Interviewer: The target is a peptidase A2 domain-containing protein from Methanomicrobia, possibly just one domain of it.

Target sequence: MGRVFREVKIRSNIGEDEVRALFDTGASRTFIRNDIAKKIGSLVELRRPRIATLGDGENKIKIKEGIFLEISLDDYVISTDADVSDKLAHELIIGASTMQEWGIVVDAESEKVVIKERKTSFELV

Starting minibinder: QEESDLFRFFENFDDEDGFEYLKNMFKNMLDMLKDYKKRDRKRRRRRRKMRRIKRSYRRFIKKLMEFAEEVNDEEVVEMLEEFMKALD

The two are predicted to dock like this:
Amino acid sequence: MGRVFREVKIRSNIGEDEVRALFDTGASRTFIRNDIAKKIGSLVELRRPRIATLGDGENKIKIKEGIFLEISLDDYVISTDADVSDKLAHELIIGASTMQEWGIVVDAESEKVVIKERKTSFELV
Amino acid sequence: QEESDLFRFFENFDDEDGFEYLKNMFKNMLDMLKDYKKRDRKRRRRRRKMRRIKRSYRRFIKKLMEFAEEVNDEEVVEMLEEFMKALD
Repeated sequence: MGRVFREVKIRSNIGEDEVRALFDTGASRTFIRNDIAKKIGSLVELRRPRIATLGDGENKIKIKEGIFLEISLDDYVISTDADVSDKLAHELIIGASTMQEWGIVVDAESEKVVIKERKTSFELV
Repeated sequence: QEESDLFRFFENFDDEDGFEYLKNMFKNMLDMLKDYKKRDRKRRRRRRKMRRIKRSYRRFIKKLMEFAEEVNDEEVVEMLEEFMKALD
């Protein structure tokens, strides 16, 4: 299971914050902890809660709210919706769906996150 | 892979509650776009970042437009088209 931590800047419609993001290939969705989410954005309620499984495959959490996020990773900006939960140990978990959409690759051996894009080079400056 | 991502995204929008969730998410995106328009006065330092942000939003909106057309919801399609125009 690939898990790598990076400091990232996140932004929503109210504000922004810098958080430690966990890039977790075992999690399908992107999750954000409630205390972080409500500082930076207006939460959107889902009237019929969903059950989400965390990256360990065993812990299930009830999702009642979401938030739209901009995530700045180096010079690249990612746009995604994220499930909001107060049951998270981590501030932000970036899941497989978001990584696949944006060409984000996790190398657990080197503990690095790399963005691959066919038409856009990602340069580390 | 694209069909899988689209399928997962729209699992939450197969009824009235799903559409309300989507509409409210777009209202938040609109707030952020309006904020960028106000900030655009400082074009020299943020021009490249602004283009990447706009492209990121267009990509997200285009995926939602495909779903809205598939479920034949003209009001959502028109709203998304207005957002696309606002990105120009």

Designer: All the structures and binding outcomes here are computed estimates, and none has been measured.

Interviewer: Does R59A weaken the binder's interaction with the target?

Designer: No, the predicted interaction is essentially unaffected. Binder R59 hydrogen-bonds to the backbone of target E101 and leans against target W102. Alanine gives up those contacts, but the binder repositions and its M25 reaches target D81. The arginine seems dispensable, and the starting design remains the running best.

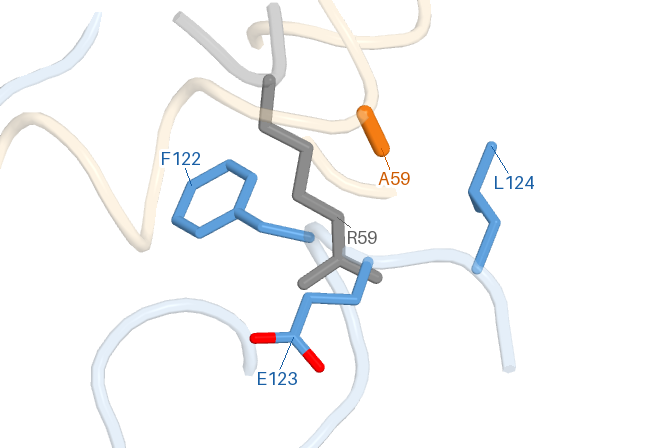
R59A near target F122, E123 and L124, with the old binder overlaid on the new pose, the old side chain gray, the new one orange and target residues blue. The close-ups each come from a single predicted structure, whose polar contacts are dashed; the text goes by what most predictions agree on, which may be fewer bonds.

Interviewer: Does Q1L loosen or strengthen the grip?

Designer: Neither, the predicted grip is essentially unchanged. Neither glutamine nor leucine at the binder's tip stays in touch with the target. Elsewhere, binder R52 loses its hydrogen bond to the backbone of target D75, at no apparent cost. The replacement is not kept.

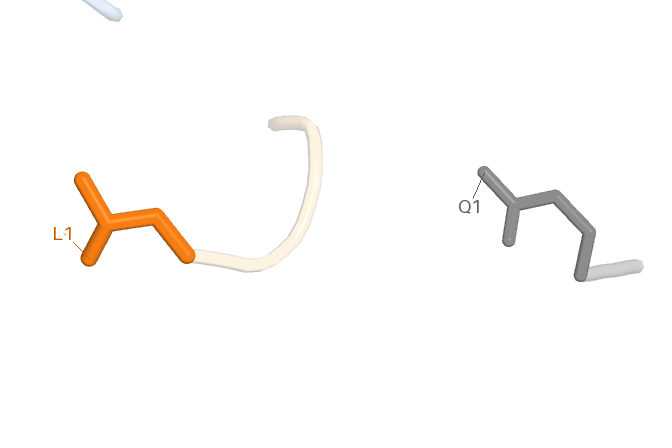
Q1L, with no target residue close enough to draw.

Interviewer: So if I introduce D5N/F9K/Y36R, does binding go down?

Designer: No, predicted binding holds steady. Binder position 5 is free of the target before and after. Binder F9 only grazes target D81, whereas lysine forms a salt bridge with it but also approaches the positive target R29. Binder Y36 hydrogen-bonds to target R11 and E70; arginine pairs with E70 while bringing its charge close to R11. The binder moves, and attraction and repulsion may cancel. None is kept.

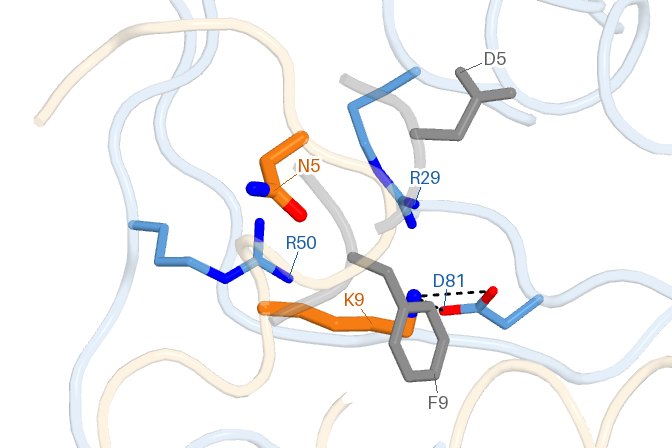
F9K and D5N with target R29, R50 and D81.

Interviewer: Is the R39Y variant worth pursuing for binding?

Designer: Not for binding; the prediction is about the same. Binder R39, in the third helix, sits near the like charge of target R11. Tyrosine removes that pairing and forms no lasting contact of its own, so the repulsion is probably mild. Arginine stays in the running best.

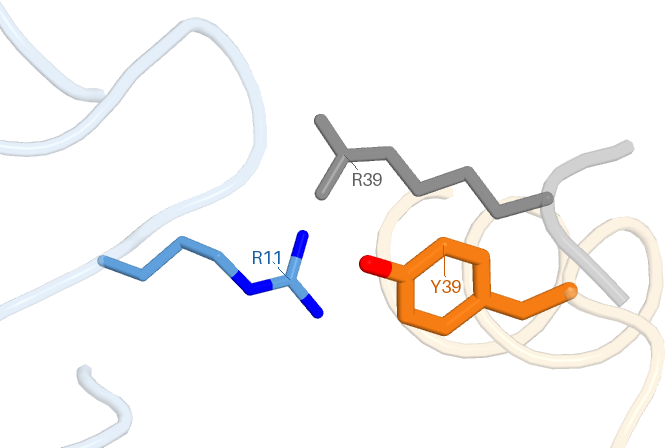
R39Y beside target R11.

Interviewer: True or false: D35N/R55L/Y57V makes this a weaker binder.

Designer: True, it is predicted to be weaker, and no reliable bound arrangement emerges. In the running best, binder D35 makes a salt bridge with target R11, and binder R55 just brushes target T120. Binder Y57 lies against target F68, E70 and S79, hydrogen-bonding to E70. Valine has neither the ring nor the hydroxyl for that job, which makes it a suspect, but the replacements come together. All are dropped.

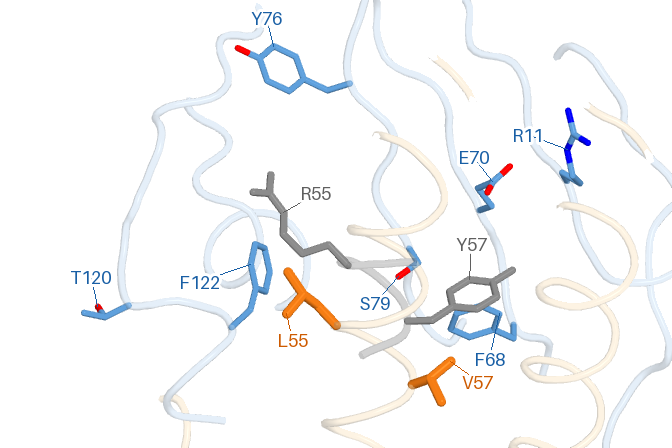
Y57V and R55L with target residues including F68, E70, S79 and T120.

Interviewer: Does D15E/D35G/R59I weaken the interaction?

Designer: No, the modelled interaction barely changes. The binder loses the salt bridges from its D15 to target R48 and from its D35 to target R11. Isoleucine at 59 still touches target W102 but cannot hydrogen-bond to target E101. New packing, including binder F60 against target S79, may compensate, but those salt bridges look optional. The running best stands.

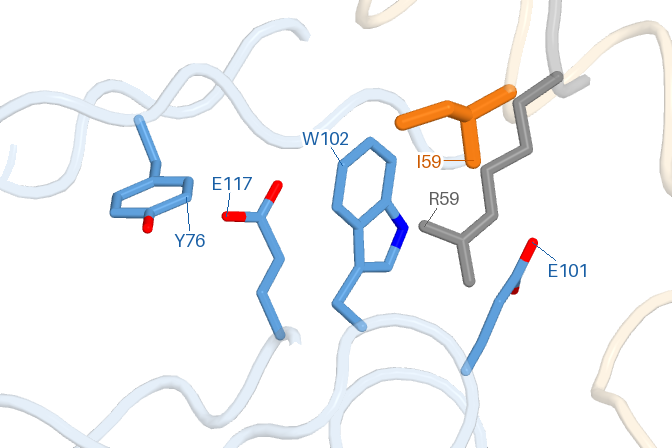
R59I with target Y76, E101, W102 and E117.

Interviewer: Which way does E11K/M32I move the grip?

Designer: It strengthens it, according to the prediction. Binder position 11 has no stable contact either way. Binder M32 lies against target R11, S12, N13, F68 and E70, and isoleucine retains all but E70. Binder Y21 also gains a hydrogen bond to target D81. A stiffer, branched side chain may seat the third helix better, though the charge reversal at 11 could contribute too. The pair becomes the running best.

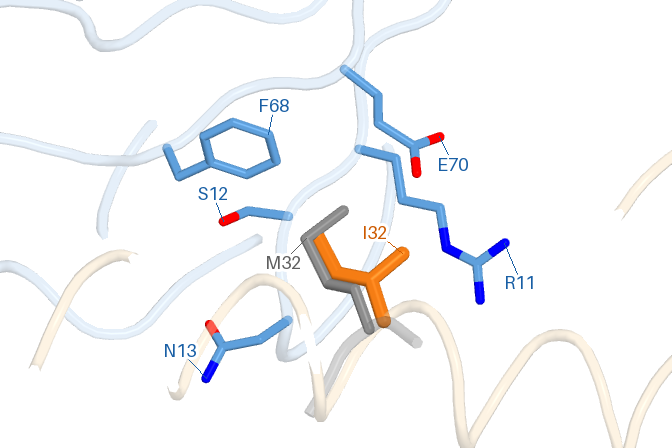
M32I with target R11, S12, N13, F68 and E70.

Interviewer: If I add N28S/S56I, does binding go down?

Designer: Yes, predicted binding drops sharply, leaving no dependable model of the complex. Binder N28 hydrogen-bonds to target N13 and the backbone of target S42, a span serine may be too short to cover. Binder S56, in the fourth helix, hydrogen-bonds to the target strand at V77 and S79, and isoleucine offers bulk without a hydroxyl. Either could be responsible, and neither is kept.

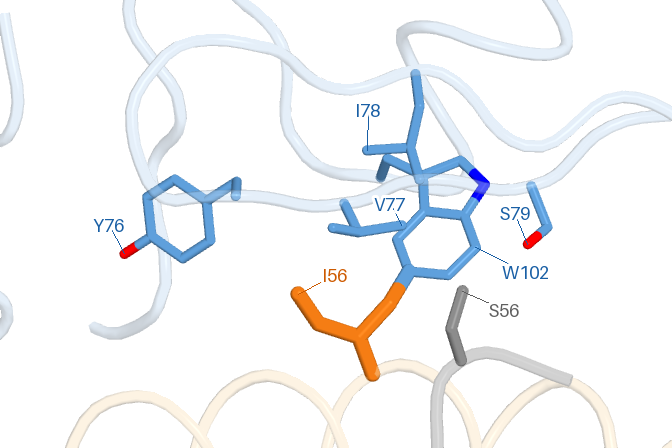
S56I with target Y76, V77, I78, S79 and W102.

Interviewer: Is S4P/Y21N/S56Q worth pursuing?

Designer: No, it is expected to bind far worse, and its placement is uncertain. Binder S4 only skims target S97 and E101. Binder Y21 covers target V44 and L46 while hydrogen-bonding to D81, and asparagine lacks that reach and nonpolar surface. Glutamine at 56 can hydrogen-bond, but may not fit where serine does. The causes can't be separated, and the set is discarded.

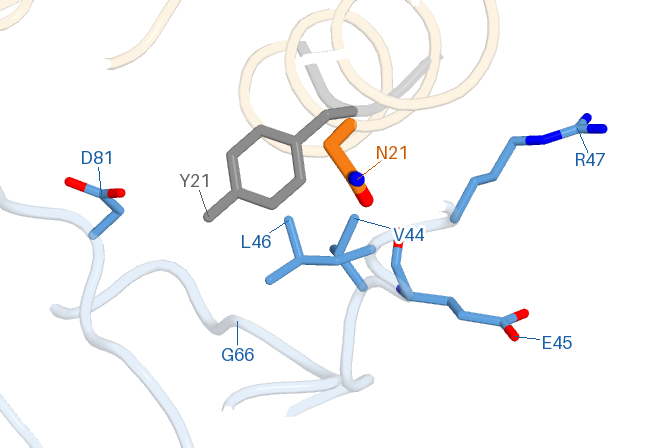
Y21N, overlaid on the earlier pose, with target residues including V44, L46 and D81.

Interviewer: True or false: D5R/N28K/K63F weakens binding.

Designer: True, predicted binding becomes much weaker, with no convincing docked structure. Binder D5 rests against target R29, so arginine would put like charges together. Lysine at 28 removes the amide that bonds to target N13 and S42. Phenylalanine at 63 takes away a positive charge beside target E101. Each could hurt, and the running best keeps its residues.

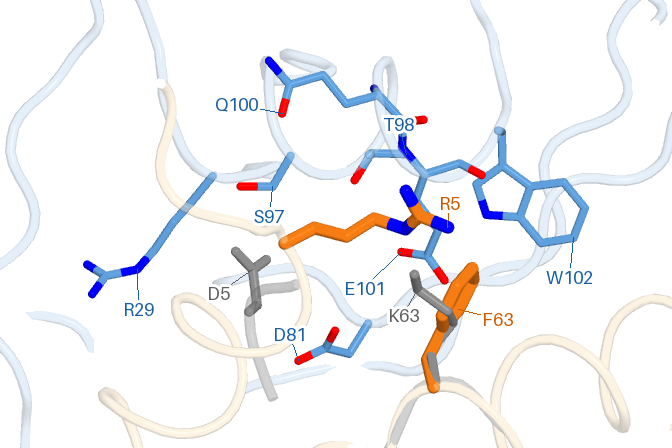
D5R and K63F, overlaid on the earlier pose, with target residues including R29, S97 and E101.

Interviewer: Does M25S weaken the interaction?

Designer: Yes, it greatly weakens the predicted interaction, and the binder has no trustworthy position on the target. Binder M25 reaches from the third helix into a largely nonpolar patch, touching target V44, G66, I67, F68 and D81. Small, polar serine probably leaves that space unfilled. This replacement is enough on its own to do the damage, and it is not kept.

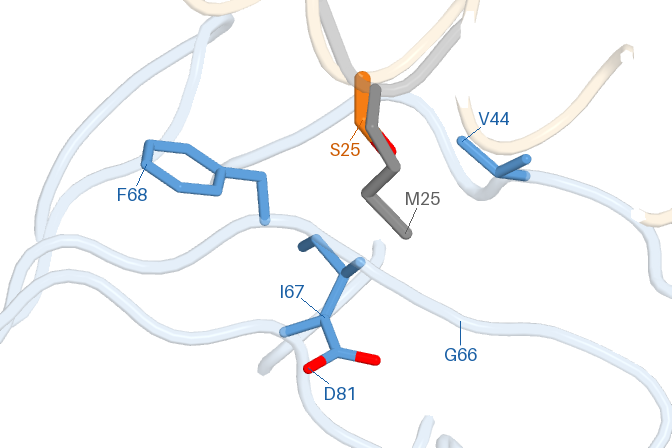
M25S, overlaid on the earlier pose, with target V44, G66, I67, F68 and D81.

Interviewer: Does Y57A strengthen or weaken the grip?

Designer: It weakens the predicted grip severely, and no clear binding mode remains. Binder Y57 sets its ring against target F68 and hydrogen-bonds to target E70, and alanine can do neither. That supports the suspicion about Y57V, though it doesn't tell us whether the ring or the hydroxyl matters more. Tyrosine stays.

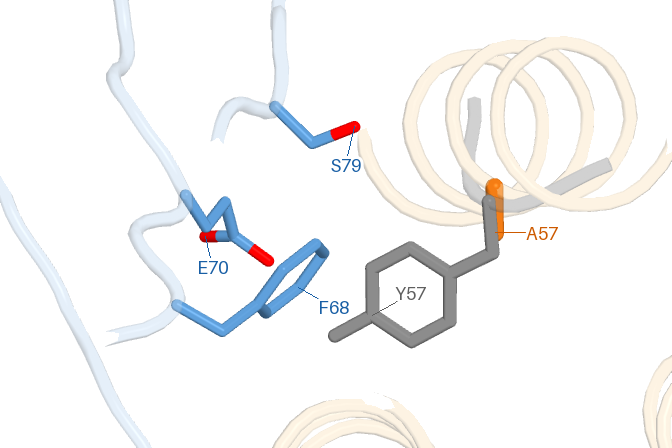
Y57A with target F68, E70 and S79.

Interviewer: So with K49R, does binding go down?

Designer: No, predicted binding goes up. Neither lysine nor arginine at this spot in the fourth helix holds a contact with the target. Elsewhere, binder N12 now meets target R50, and binder Y21 meets target G66. The effect may be indirect, as the contacts don't really explain it. This candidate becomes the running best.

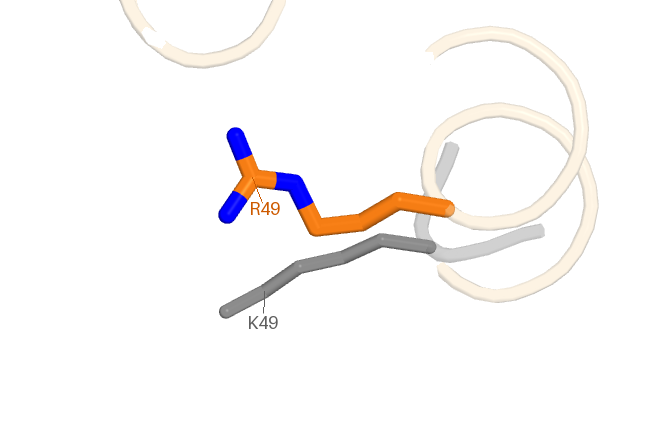
K49R, with no target residue near enough to show.

Interviewer: Is the M25L variant worth pursuing?

Designer: Yes, it is predicted to bind better. Leucine keeps methionine's contacts with target F68 and D81 and gives up those with V44, G66 and I67. Taken with the serine result, this suggests the site needs nonpolar bulk, and that fit matters more than reach. Leucine is also less flexible and suits a helix well. M25L joins the running best.

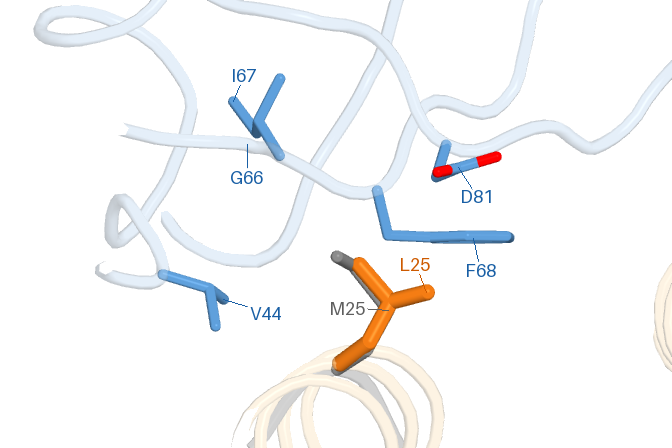
M25L with target V44, G66, I67, F68 and D81.

Interviewer: True or false: M29L makes it a weaker binder.

Designer: True, it becomes far weaker in the prediction. Both methionine and leucine touch target F68, but with leucine the binder sits differently. Its Y21 loses the hydrogen bond to target D81, and its N28 loses hold of target N13, despite new contacts from its L25 and I32. One helical turn from position 25, the branched side chain seems to displace the helix where flexible methionine fits. M29 stays.

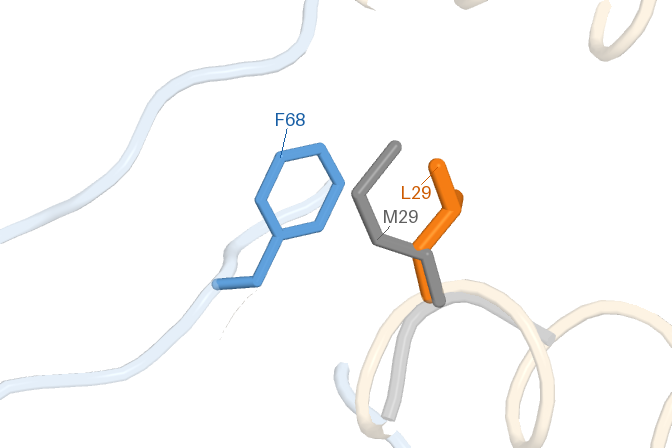
M29L against target F68.

Interviewer: Does R8L/D17V/R39N weaken the interaction?

Designer: No, the predicted interaction tightens. Binder position 8 is out of contact either way, and asparagine at 39 removes the charge near target R11, although tyrosine did that without benefit. Binder D17 has a salt bridge with target R47; with valine there, the two backbones hydrogen-bond instead. Binder D14 and E16 also gain backbone hydrogen bonds with R47. That closer pairing may explain the gain, but no replacement can be credited alone. All three enter the running best.

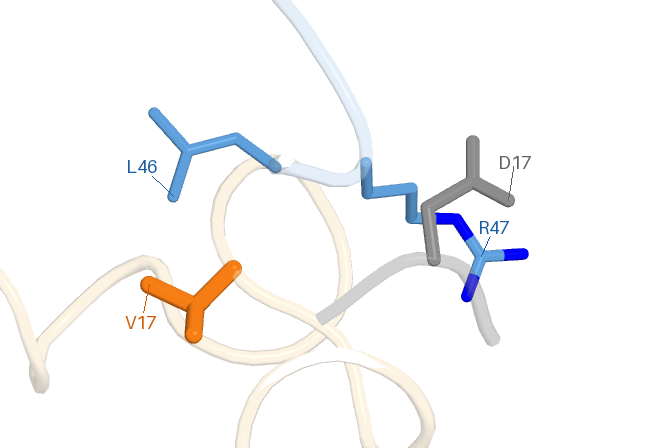
D17V with target L46 and R47.

Interviewer: Does S56V loosen or strengthen the grip?

Designer: It loosens the predicted grip drastically, and the complex can't be modelled with confidence. Binder S56 hydrogen-bonds to target S79 and the backbone of target V77. Valine lacks the hydroxyl and adds a branch close to the strand. The candidates carrying isoleucine or glutamine here also fare badly, alongside other changes, so the site probably needs something both small and polar. Serine stays.

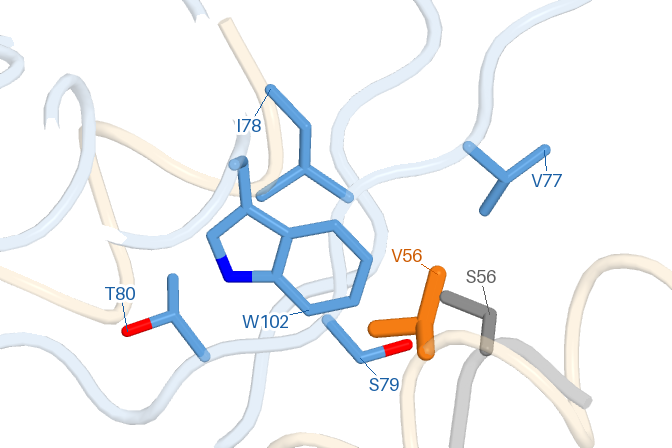
S56V, overlaid on the earlier pose, with target V77, I78, S79, T80 and W102.

Interviewer: If I introduce F60Y, does binding go down?

Designer: Yes, predicted binding drops. Binder F60 nestles against target F68, S79, T80 and D81. Tyrosine keeps most of that and hydrogen-bonds to D81, while binder F9 loses contact with target R50. The new bond may not repay the cost of fitting a hydroxyl into a snug site and stripping its water. Phenylalanine stays.

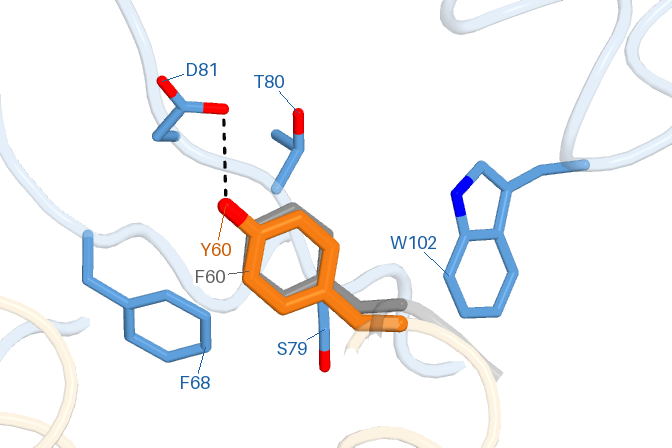
F60Y with target F68, S79, T80, D81 and W102.

Interviewer: Which design is best overall?

Designer: The one carrying R8L/E11K/D17V/M25L/M32I/R39N/K49R. It is predicted to bind far better than the start, with a confidently modelled interface.

Final sequence: QEESDLFLFFKNFDDEVGFEYLKNLFKNMLDILKDYKKNDRKRRRRRRRMRRIKRSYRRFIKKLMEFAEEVNDEEVVEMLEEFMKALD

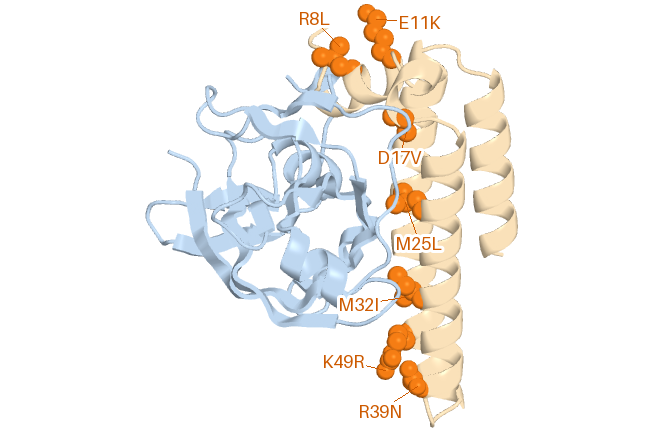
The final complex, with the target pale blue, the binder pale orange and side chains that differ from the start as orange spheres.

Interviewer: What does this target want from a binder?

Designer: The predictions favor a nonpolar cluster around target F68, supplied by the binder's third and fourth helices: leucine at 25, flexible methionine at 29, tyrosine at 57 and phenylalanine at 60. Isoleucine at 32 completes it, though its benefit is seen only in combination.

Around that core, they favor precise hydrogen bonds, especially from a small serine at binder position 56 to target V77 and S79, and from binder Y57 to target E70. Binder Y21 and N28, and backbone pairing with target R47, also look worth keeping, on evidence from combined replacements. The salt bridges from binder positions 15 and 35, and the arginine at 59, appear expendable.

They argue against shrinking binder positions 25 or 57, putting leucine at 29, enlarging 56, or adding a hydroxyl at 60.